# Reading a Nanobody Interface, One Mutation at a Time

The target is a GyrI-like domain-containing protein from the archaeon Methanocrinis; the sequence used may be one domain of it.

Target sequence: MSQYEIKIKNVPALRVASLWGKGLPFAVTVPEAYEELAAWMAKKSIPLPSGSPMGLALYYDDPASVPPEEVRFKVAMPVAAETPE

The binder is a nanobody, a single antibody domain that contacts its target mainly through three loops, CDR1, CDR2 and CDR3.

Starting design: QVQLVETGGGLVQAGGSLRLSCAASGNIDGILERGWFRQAPGKQRELVAAITRGGIEFYADSVKGRFTISRDNTKGSVYLQMNSLKPEDTAVYYCAAWVEVAPGLLRAYWGRGTQVTVSS

Here is the predicted structure of the unmutated complex.
């Protein structure tokens, strides 16, 4: 039985910059992906969000079911709504 | 929604040993990975060791053969056994956890750190 329930809600739209990452340990690969994303945002003069946490990541493979080097995830940072693509 | 507290830091002579502990509270069932990081003054924080929920261990090259990560699944605690300590190991050591907070959604949590000082 799932720990979470699925609900449909109206939430504010959130514009993000995002980047695919791959591999375990998340202790290495997630910060590296965020550093790459932050470097890209700086190059594009897109302000970085403030705060201590690196933010959230979405992982797309069960770490127990795929080779560690192939576990896929995305990192994302919020950006201003008017930020160009 | 996970809190992490490191203990076991201190002053030790080169060649000595220390054992760091990291207690976790909160939603420990969602933890997918635990890690130890360290940061020396003026340097970037670096990975020391990590262990996945499946038991796969990773180590920085600089600590392989000297440090061992382990965990107690029943208590949600993780440990770092540090042997053959060198002055270069002097740093604040941080415990970290990567936690599934919703299906497919991963968040990192960090402890406040514990100082390890290795004298020559």
């Amino acid at each position: 039985m799932s720990q979470y329930e699925i609900k449909i809600k109206n939430v504010p739209a959130l514009r993000v910059a995002s980047l695919w990452g791959k591999g375990l340990p998340f202790a290495v690969t997630v910060p590296e992906a965020y550093e790459e994303l932050a470097a890209w945002m700086a190059k594009k003069s897109i302000p970085l969000p403030s705060g201590s946490p690196m933010g959230l990541a979405l992982y797309y493979d069960d770490p127990a079911s795929v080779p560690p080097e192939e576990v896929r995830f995305k990192v994302a940072m919020p950006v201003a709504a008017e930020t160009p693509e | 929604q996970v809190q992490l507290v490191e203990t076991g830091g201190g002053l030790v002579q080169a060649g000595g040993s220390l054992r760091l502990s990291c207690a976790a509270s909160g939603n420990i069932d969602g933890i997918l990975e635990r890690g130890w990081f360290r940061q020396a003054p003026g340097k970037q924080r670096e990975l020391v060791a990590a262990i996945t929920r499946g038991g796969i261990e990773f180590y920085a090259d600089s600590v392989k053969g000297r440090f061992t990560i382990s965990r107690d699944n029943t208590k949600g605690s993780v440990y770092l056994q540090m042997n053959s300590l060198k002055p270069e190991d002097t740093a604040v050591y941080y415990c970290a956890a990567w936690v599934e907070v919703a299906p497919g959604l991963l968040r990192a949590y960090w402890g406040r750190g514990t100082q390890v000082t290795v004298s020559s």

Residues are numbered sequentially along each chain. The structures and the binding effects below are plausible, but all were computed, and none was measured.

In its modelled pose, the starting design sat on a largely greasy patch of the target. CDR3 lay along a target strand, where the backbones of Gly104 and Leu106 hydrogen-bonded to the backbones of target Tyr59 and Ala57. The Leu106 side chain packed against target Phe26, Ala57 and Tyr59, while Glu100 hydrogen-bonded to target Tyr59. From CDR1, Leu32 touched target Tyr59, and the Glu33 side chain hydrogen-bonded to the backbone of target Phe26 and Ala27. CDR2 covered the edge of the patch, with Phe58 on target Leu24 and Pro25, and Ile56 on target Pro68.

## 1. Asn27Ser

The first mutation, Asn27Ser, exchanged one small polar residue for another in CDR1. Predicted affinity was essentially unchanged, so the starting design remained the running best. Neither Asn27 nor Ser27 held a lasting contact with the target, which probably explains why the swap mattered so little.

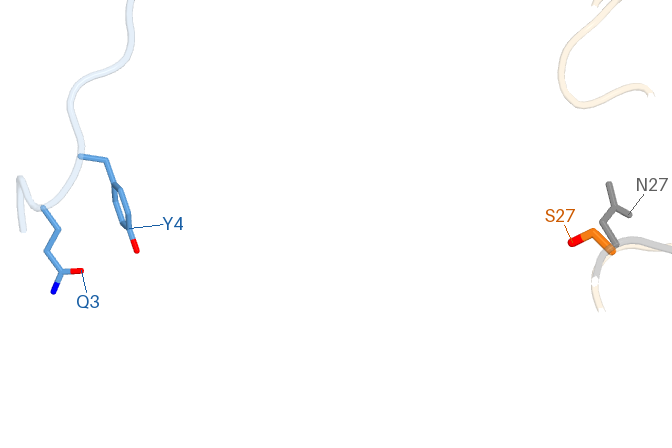
Asn27Ser, with the old side chain in gray, the new one in orange, and target residues Gln3 and Tyr4 in blue. These views use one predicted model apiece and draw its polar contacts as dashes; the description keeps to bonds found in a majority of the models.

## 2. Ile56Tyr

Ile56Tyr replaced a branched aliphatic side chain in CDR2 with a larger aromatic one. This design was a better predicted binder and became the running best. Ile56 had packed only on target Pro68; Tyr56 kept that contact and added target Leu24. Nearby, the nanobody's Thr52 also came to rest on Leu24. A likely reason is size: the broad ring could cover more of this greasy edge.

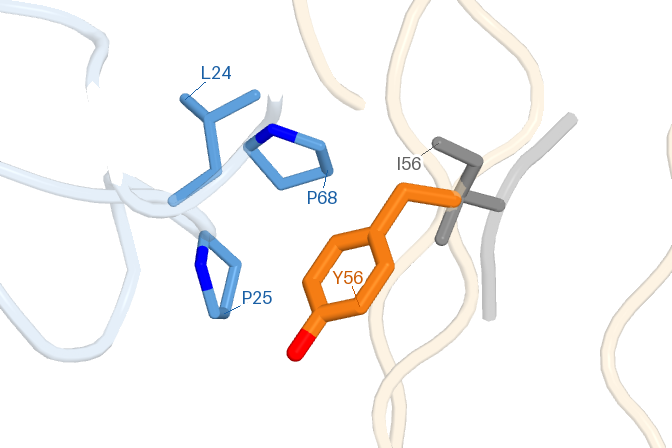
Ile56Tyr beside target residues Leu24, Pro25 and Pro68.

## 3. Glu33Phe

Glu33Phe put a large hydrophobic ring in CDR1 in place of a charged side chain. The calculation ranked the design about level with the running best, which stayed as it was. Glu33 had packed on target Pro25 and Phe26 and hydrogen-bonded to the backbone of Phe26 and Ala27. Phe33 cannot make those side-chain hydrogen bonds, and the model placed the nanobody differently, with Phe33 against target Tyr34, Ala38, Leu48 and Met77. Because the two designs were modelled in different poses, the tie says little about how Phe33 would suit the original site.

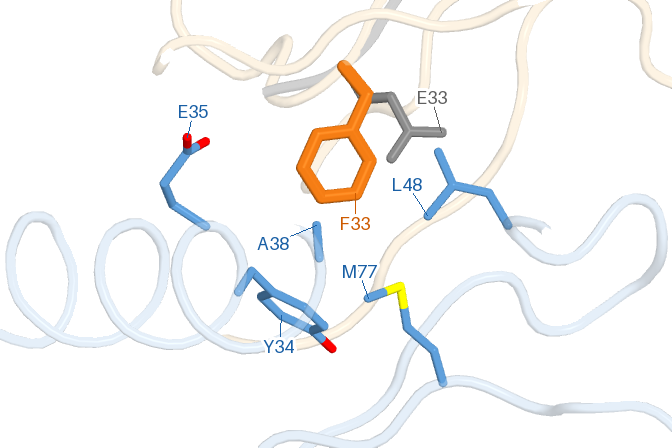
Glu33Phe near target residues Tyr34, Glu35, Ala38, Leu48 and Met77, with the old binder laid onto the new pose.

## 4. Leu106Met

In CDR3, Leu106Met swapped one hydrophobic side chain for a longer, more flexible one. Predicted affinity increased, and the mutation was carried forward beside Ile56Tyr. Met106 repeated the contacts of Leu106: packing on target Phe26, Ala57 and Tyr59, and a backbone hydrogen bond to the backbone of Ala57. The differences lay elsewhere. The nanobody's Leu32 gained target Phe26 and Pro63, and its Arg53 formed a salt bridge with target Asp62, while Trp98 let go of target Ala27. The gain may therefore reflect a small resettling of the interface, though the contacts do not prove it.

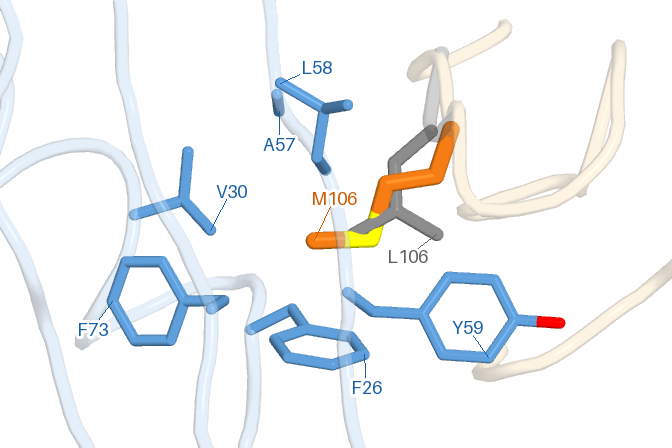
Leu106Met among target residues Phe26, Val30, Ala57, Leu58, Tyr59 and Phe73.

## 5. Gly54Phe

Gly54Phe placed a bulky aromatic ring at a CDR2 position that had no side chain. The design was a far poorer predicted binder, and the running best was kept. Gly54 had only grazed target Pro63 and Ala64, whereas Phe54 packed firmly on both. Yet the nanobody's Leu32 lost target Phe26 and Pro63. Some contacts were gained, including Phe58 on target Leu24, but they did not make up the difference. The added bulk probably crowded a tight spot.

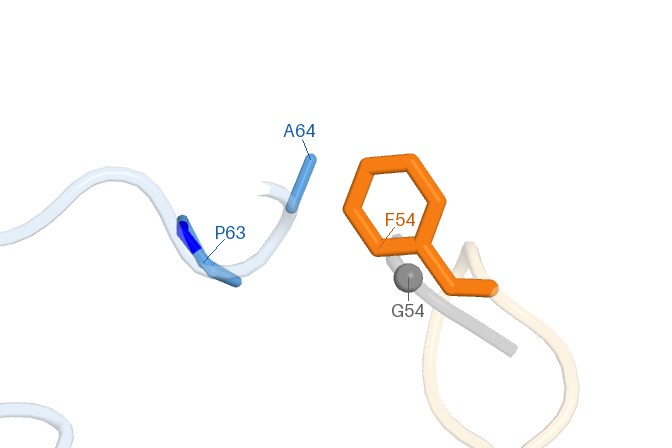
Gly54Phe beside target residues Pro63 and Ala64.

## 6. Arg53Glu/Tyr56Lys/Gly104Lys/Leu105Gly

Four mutations came together here: Arg53Glu and Tyr56Lys in CDR2, and Gly104Lys and Leu105Gly in CDR3. The combination was strongly disfavored by the calculation and was not kept. Arg53 had formed a salt bridge with target Asp62; Glu53 set a second negative charge near it. Lys56 kept target Pro68 but lost Leu24, and Gly105 gave up the packing of Leu105 on target Leu56. Lys104 preserved the backbone hydrogen bond to Tyr59. Charge repulsion and lost greasy contact both fit the drop, but their shares cannot be separated.

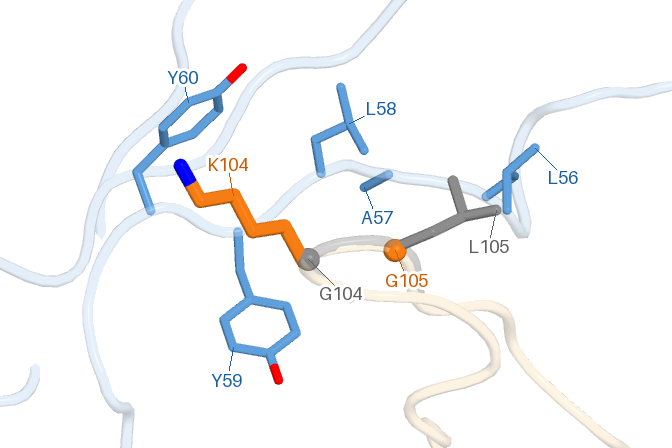
Gly104Lys and Leu105Gly near target residues Leu56, Ala57, Leu58, Tyr59 and Tyr60.

## 7. Tyr56Thr/Gly104Asn/Leu105Asp/Met106Phe

This design changed Tyr56 in CDR2 to Thr, along with three neighbors in CDR3: Gly104Asn, Leu105Asp and Met106Phe. Its predicted affinity decreased sharply, leaving the running best in place. Before the change, Tyr56 packed on target Leu24 and Pro68, Leu105 on target Leu56, and Met106 on target Phe26, Ala57 and Tyr59. The model could not place the new design reliably, so there are no new contacts to compare. Putting a charged Asp where Leu had met a hydrophobic residue may have hurt, but no single mutation can be blamed.

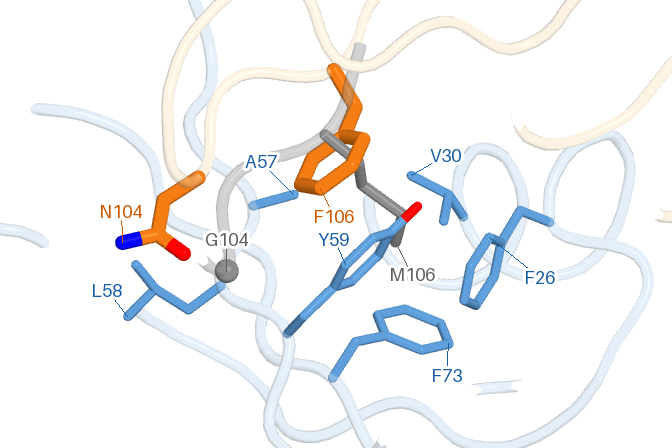
Met106Phe and Gly104Asn near target residues Phe26, Val30, Ala57, Leu58, Tyr59 and Phe73.

## 8. Glu33Leu

Glu33Leu returned to the CDR1 position tried earlier with Phe, this time with an aliphatic side chain. The result was a far poorer predicted binder, and Glu33 was retained. Glu33 had hydrogen-bonded through its side chain to the backbone of target Phe26 and Ala27. Leu cannot do so, which may be why the model found no dependable placement. Phe33 lost the same bonds without a drop in rank, but only in a different pose.

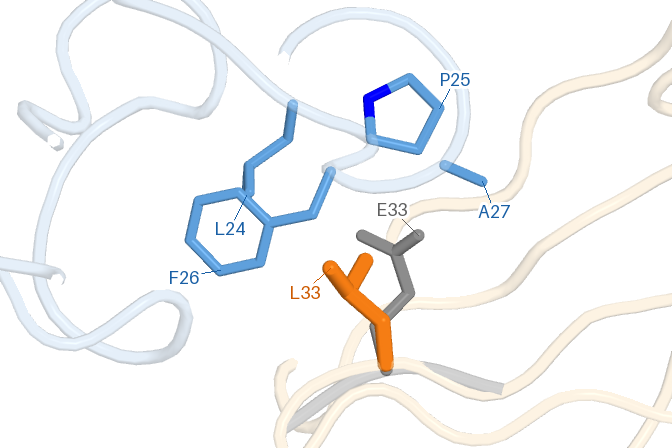
Glu33Leu near target residues Leu24, Pro25, Phe26 and Ala27, with the variant laid onto the earlier design's pose.

## 9. Ile28Pro/Gly30Ser/Arg34Met/Gly104Arg

Three of these mutations, Ile28Pro, Gly30Ser and Arg34Met, fell in CDR1; the fourth, Gly104Arg, was in CDR3. Together they were favored by the calculation, and all four entered the running best. The CDR1 positions had no lasting target contact before or after. Arg104 kept the backbone hydrogen bond to the backbone of target Tyr59 and added side-chain packing on target Tyr60. That new contact is a plausible source of the gain, but the CDR1 changes were never tested apart from it.

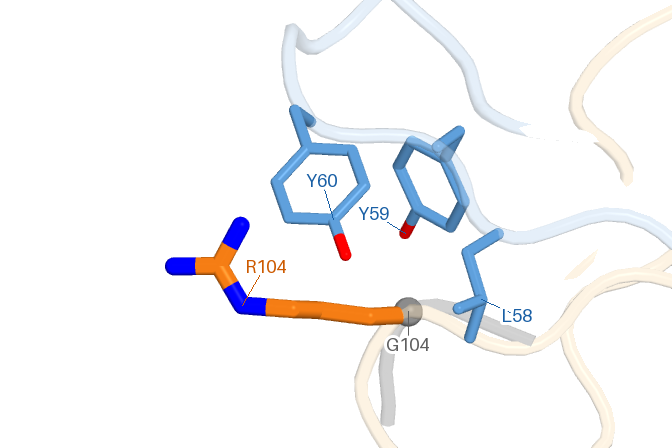
Gly104Arg near target residues Leu58, Tyr59 and Tyr60.

## 10. Val101Ile

Val101Ile made a hydrophobic CDR3 side chain slightly larger. The calculation saw no meaningful difference, so Val101 stayed. Val101 had no lasting target contact, and Ile101 merely brushed target Leu56. So slight a touch probably added little.

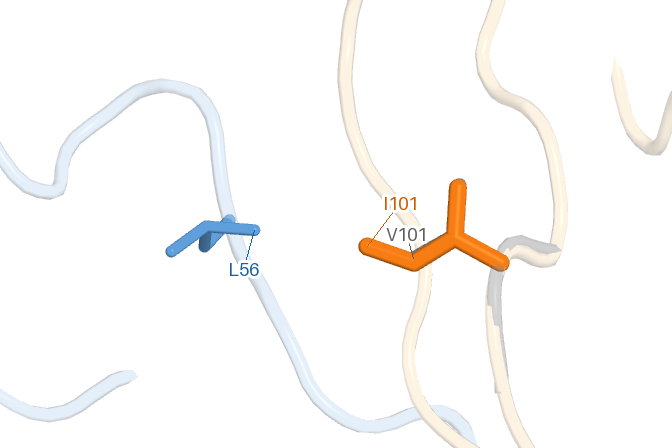
Val101Ile beside target residue Leu56.

## 11. Leu32Ser

Leu32Ser cut a greasy CDR1 side chain down to a small polar one. Predicted affinity fell steeply, and the running best was unchanged. Leu32 had packed on target Phe26, Tyr59 and Pro63, bridging separate parts of the site. No trustworthy pose emerged for the Ser32 design, so its contacts cannot be read. Ser is probably too small and polar to replace that hydrophobic packing.

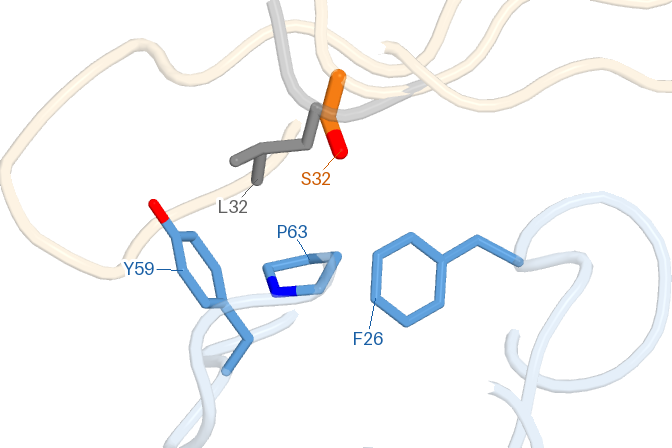
Leu32Ser near target residues Phe26, Tyr59 and Pro63.

## 12. Phe58His

With Phe58His, one aromatic ring in CDR2 gave way to a smaller, more polar one. The two designs were nearly indistinguishable in predicted affinity, and Phe58 was kept. Both side chains packed on target Pro25 and Val28. A flat ring of either kind seems able to serve here.

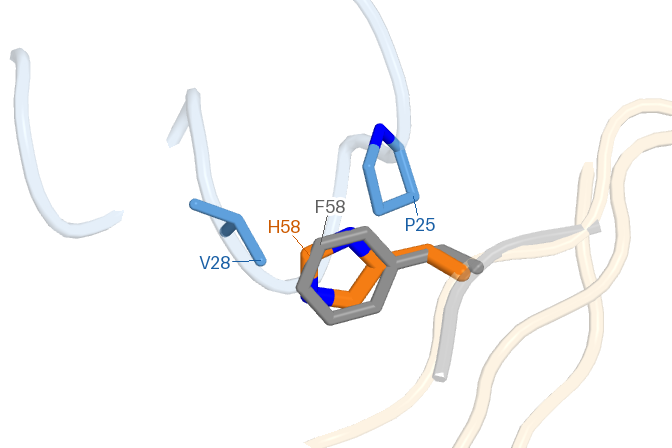
Phe58His beside target residues Pro25 and Val28.

## 13. Tyr56Phe

Tyr56Phe removed only the hydroxyl group from the aromatic side chain in CDR2. It made no real difference to the predicted affinity, and Tyr56 remained. Phe56 packed on target Leu24 and Pro68 just as Tyr56 had, which suggests that the ring matters more than the hydroxyl.

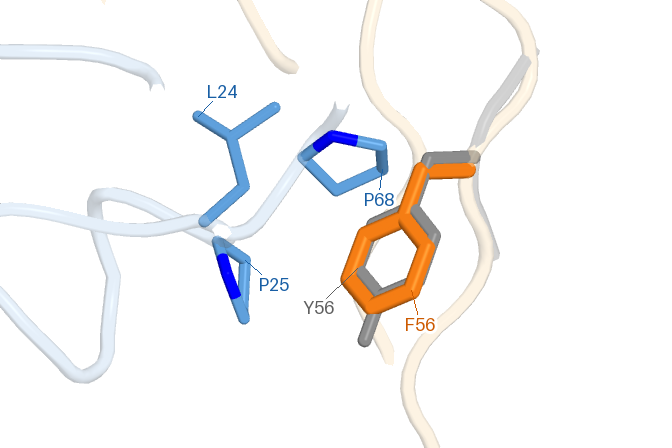
Tyr56Phe near target residues Leu24, Pro25 and Pro68.

## 14. Gly54Ser

Gly54Ser revisited the tight CDR2 position with one of the smallest side chains available. The design was a poorer predicted binder, though its fall was less severe than that of Gly54Phe. Ser54 packed on target Ala64, but the nanobody's Leu32 lost target Phe26 and Pro63, and Arg53 lost its salt bridge with target Asp62. Even a little extra bulk appears to be costly here.

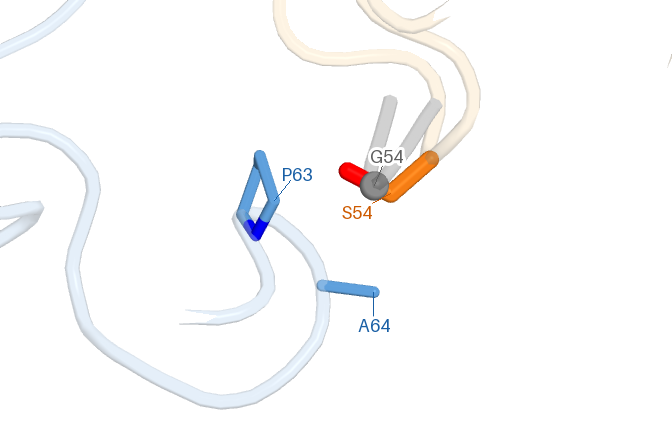
Gly54Ser beside target residues Pro63 and Ala64.

## 15. Gly54Arg

Gly54Arg tried a long, positively charged side chain at the same place. The calculation disfavored it strongly, and Gly54 was kept. Arg54 packed on target Ala64, but Leu32 lost target Pro63, Arg53 lost its salt bridge with Asp62, and Arg104 came away from target Tyr60. Size again offers the simplest explanation, since Phe, Ser and Arg differ in chemistry but all add bulk.

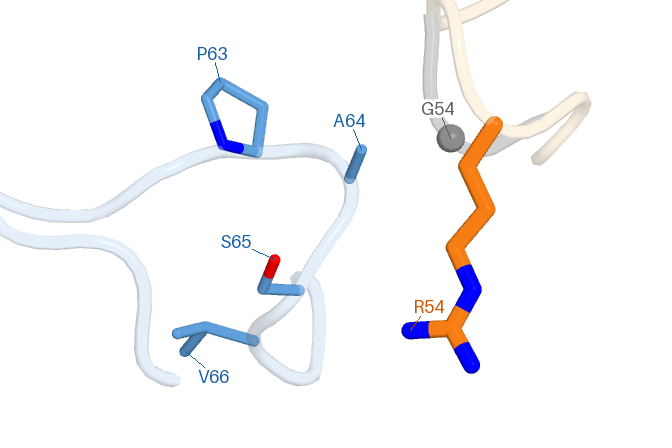
Gly54Arg near target residues Pro63, Ala64, Ser65 and Val66.

## 16. Leu32Tyr/Thr52Asn/Glu100Asn/Arg107Lys

This design combined Leu32Tyr in CDR1, Thr52Asn in CDR2, and Glu100Asn and Arg107Lys in CDR3. It was a far poorer predicted binder than the running best, which stood. Tyr32 kept target Phe26 and Pro63 and gained Leu24, but lost Tyr59. Asn52 only skimmed target Leu24, where Thr52 had packed. Asn100 still hydrogen-bonded to and packed on target Tyr59, and Lys107 still packed on target Leu56. Elsewhere, the Arg53 salt bridge disappeared, as did Trp98's contact with target Leu56 and Met106's with Ala57. These scattered losses fit the drop, but do not show which mutation caused it.

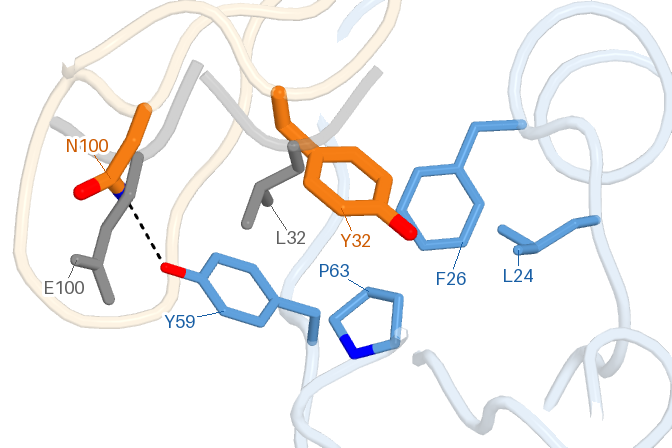
Leu32Tyr and Glu100Asn near target residues Leu24, Phe26, Tyr59 and Pro63.

## The final design

The overall best was the design reached with Ile28Pro/Gly30Ser/Arg34Met/Gly104Arg, which also carried Ile56Tyr and Leu106Met. It was a far better predicted binder than the starting design, with moderate confidence in its modelled interface.

Final design: QVQLVETGGGLVQAGGSLRLSCAASGNPDSILEMGWFRQAPGKQRELVAAITRGGYEFYADSVKGRFTISRDNTKGSVYLQMNSLKPEDTAVYYCAAWVEVAPRLMRAYWGRGTQVTVSS

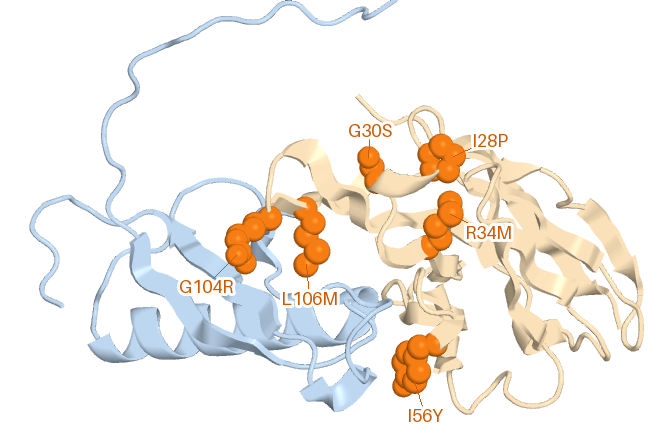
The whole final complex, with the target in pale blue, the binder in pale orange, and the side chains that differ from the start as orange spheres.

## What this target wants from a binder

The predictions favor a greasy surface with a few well-placed polar contacts. In CDR1, position 32 calls for a hydrophobic side chain: Leu served well, Ser did not, and Tyr was tried only in a losing group. Position 33 favors Glu, which can hydrogen-bond to the target backbone at Phe26 and Ala27; Leu fared badly, and Phe held level only in another pose.

In CDR2, position 56 favors an aromatic ring over target Leu24 and Pro68, with Tyr and Phe about equal. Position 58 accepts Phe or His. Position 54 should stay Gly, because every side chain tried there lowered the predicted affinity. Arg53 suits target Asp62, and a negative charge there is best avoided, though Glu53 was tested only alongside other changes.

In CDR3, the backbone hydrogen bonds to target Ala57 and Tyr59 are worth preserving. Met was favored over Leu at position 106. Arg at 104 is promising for its contact with target Tyr60, but it arrived with three other mutations. At 105, a hydrophobic residue looks sensible, since Gly and Asp appeared only in groups that fell sharply. Positions 27 and 101, which barely met the target if at all, offered little to gain from the swaps tried.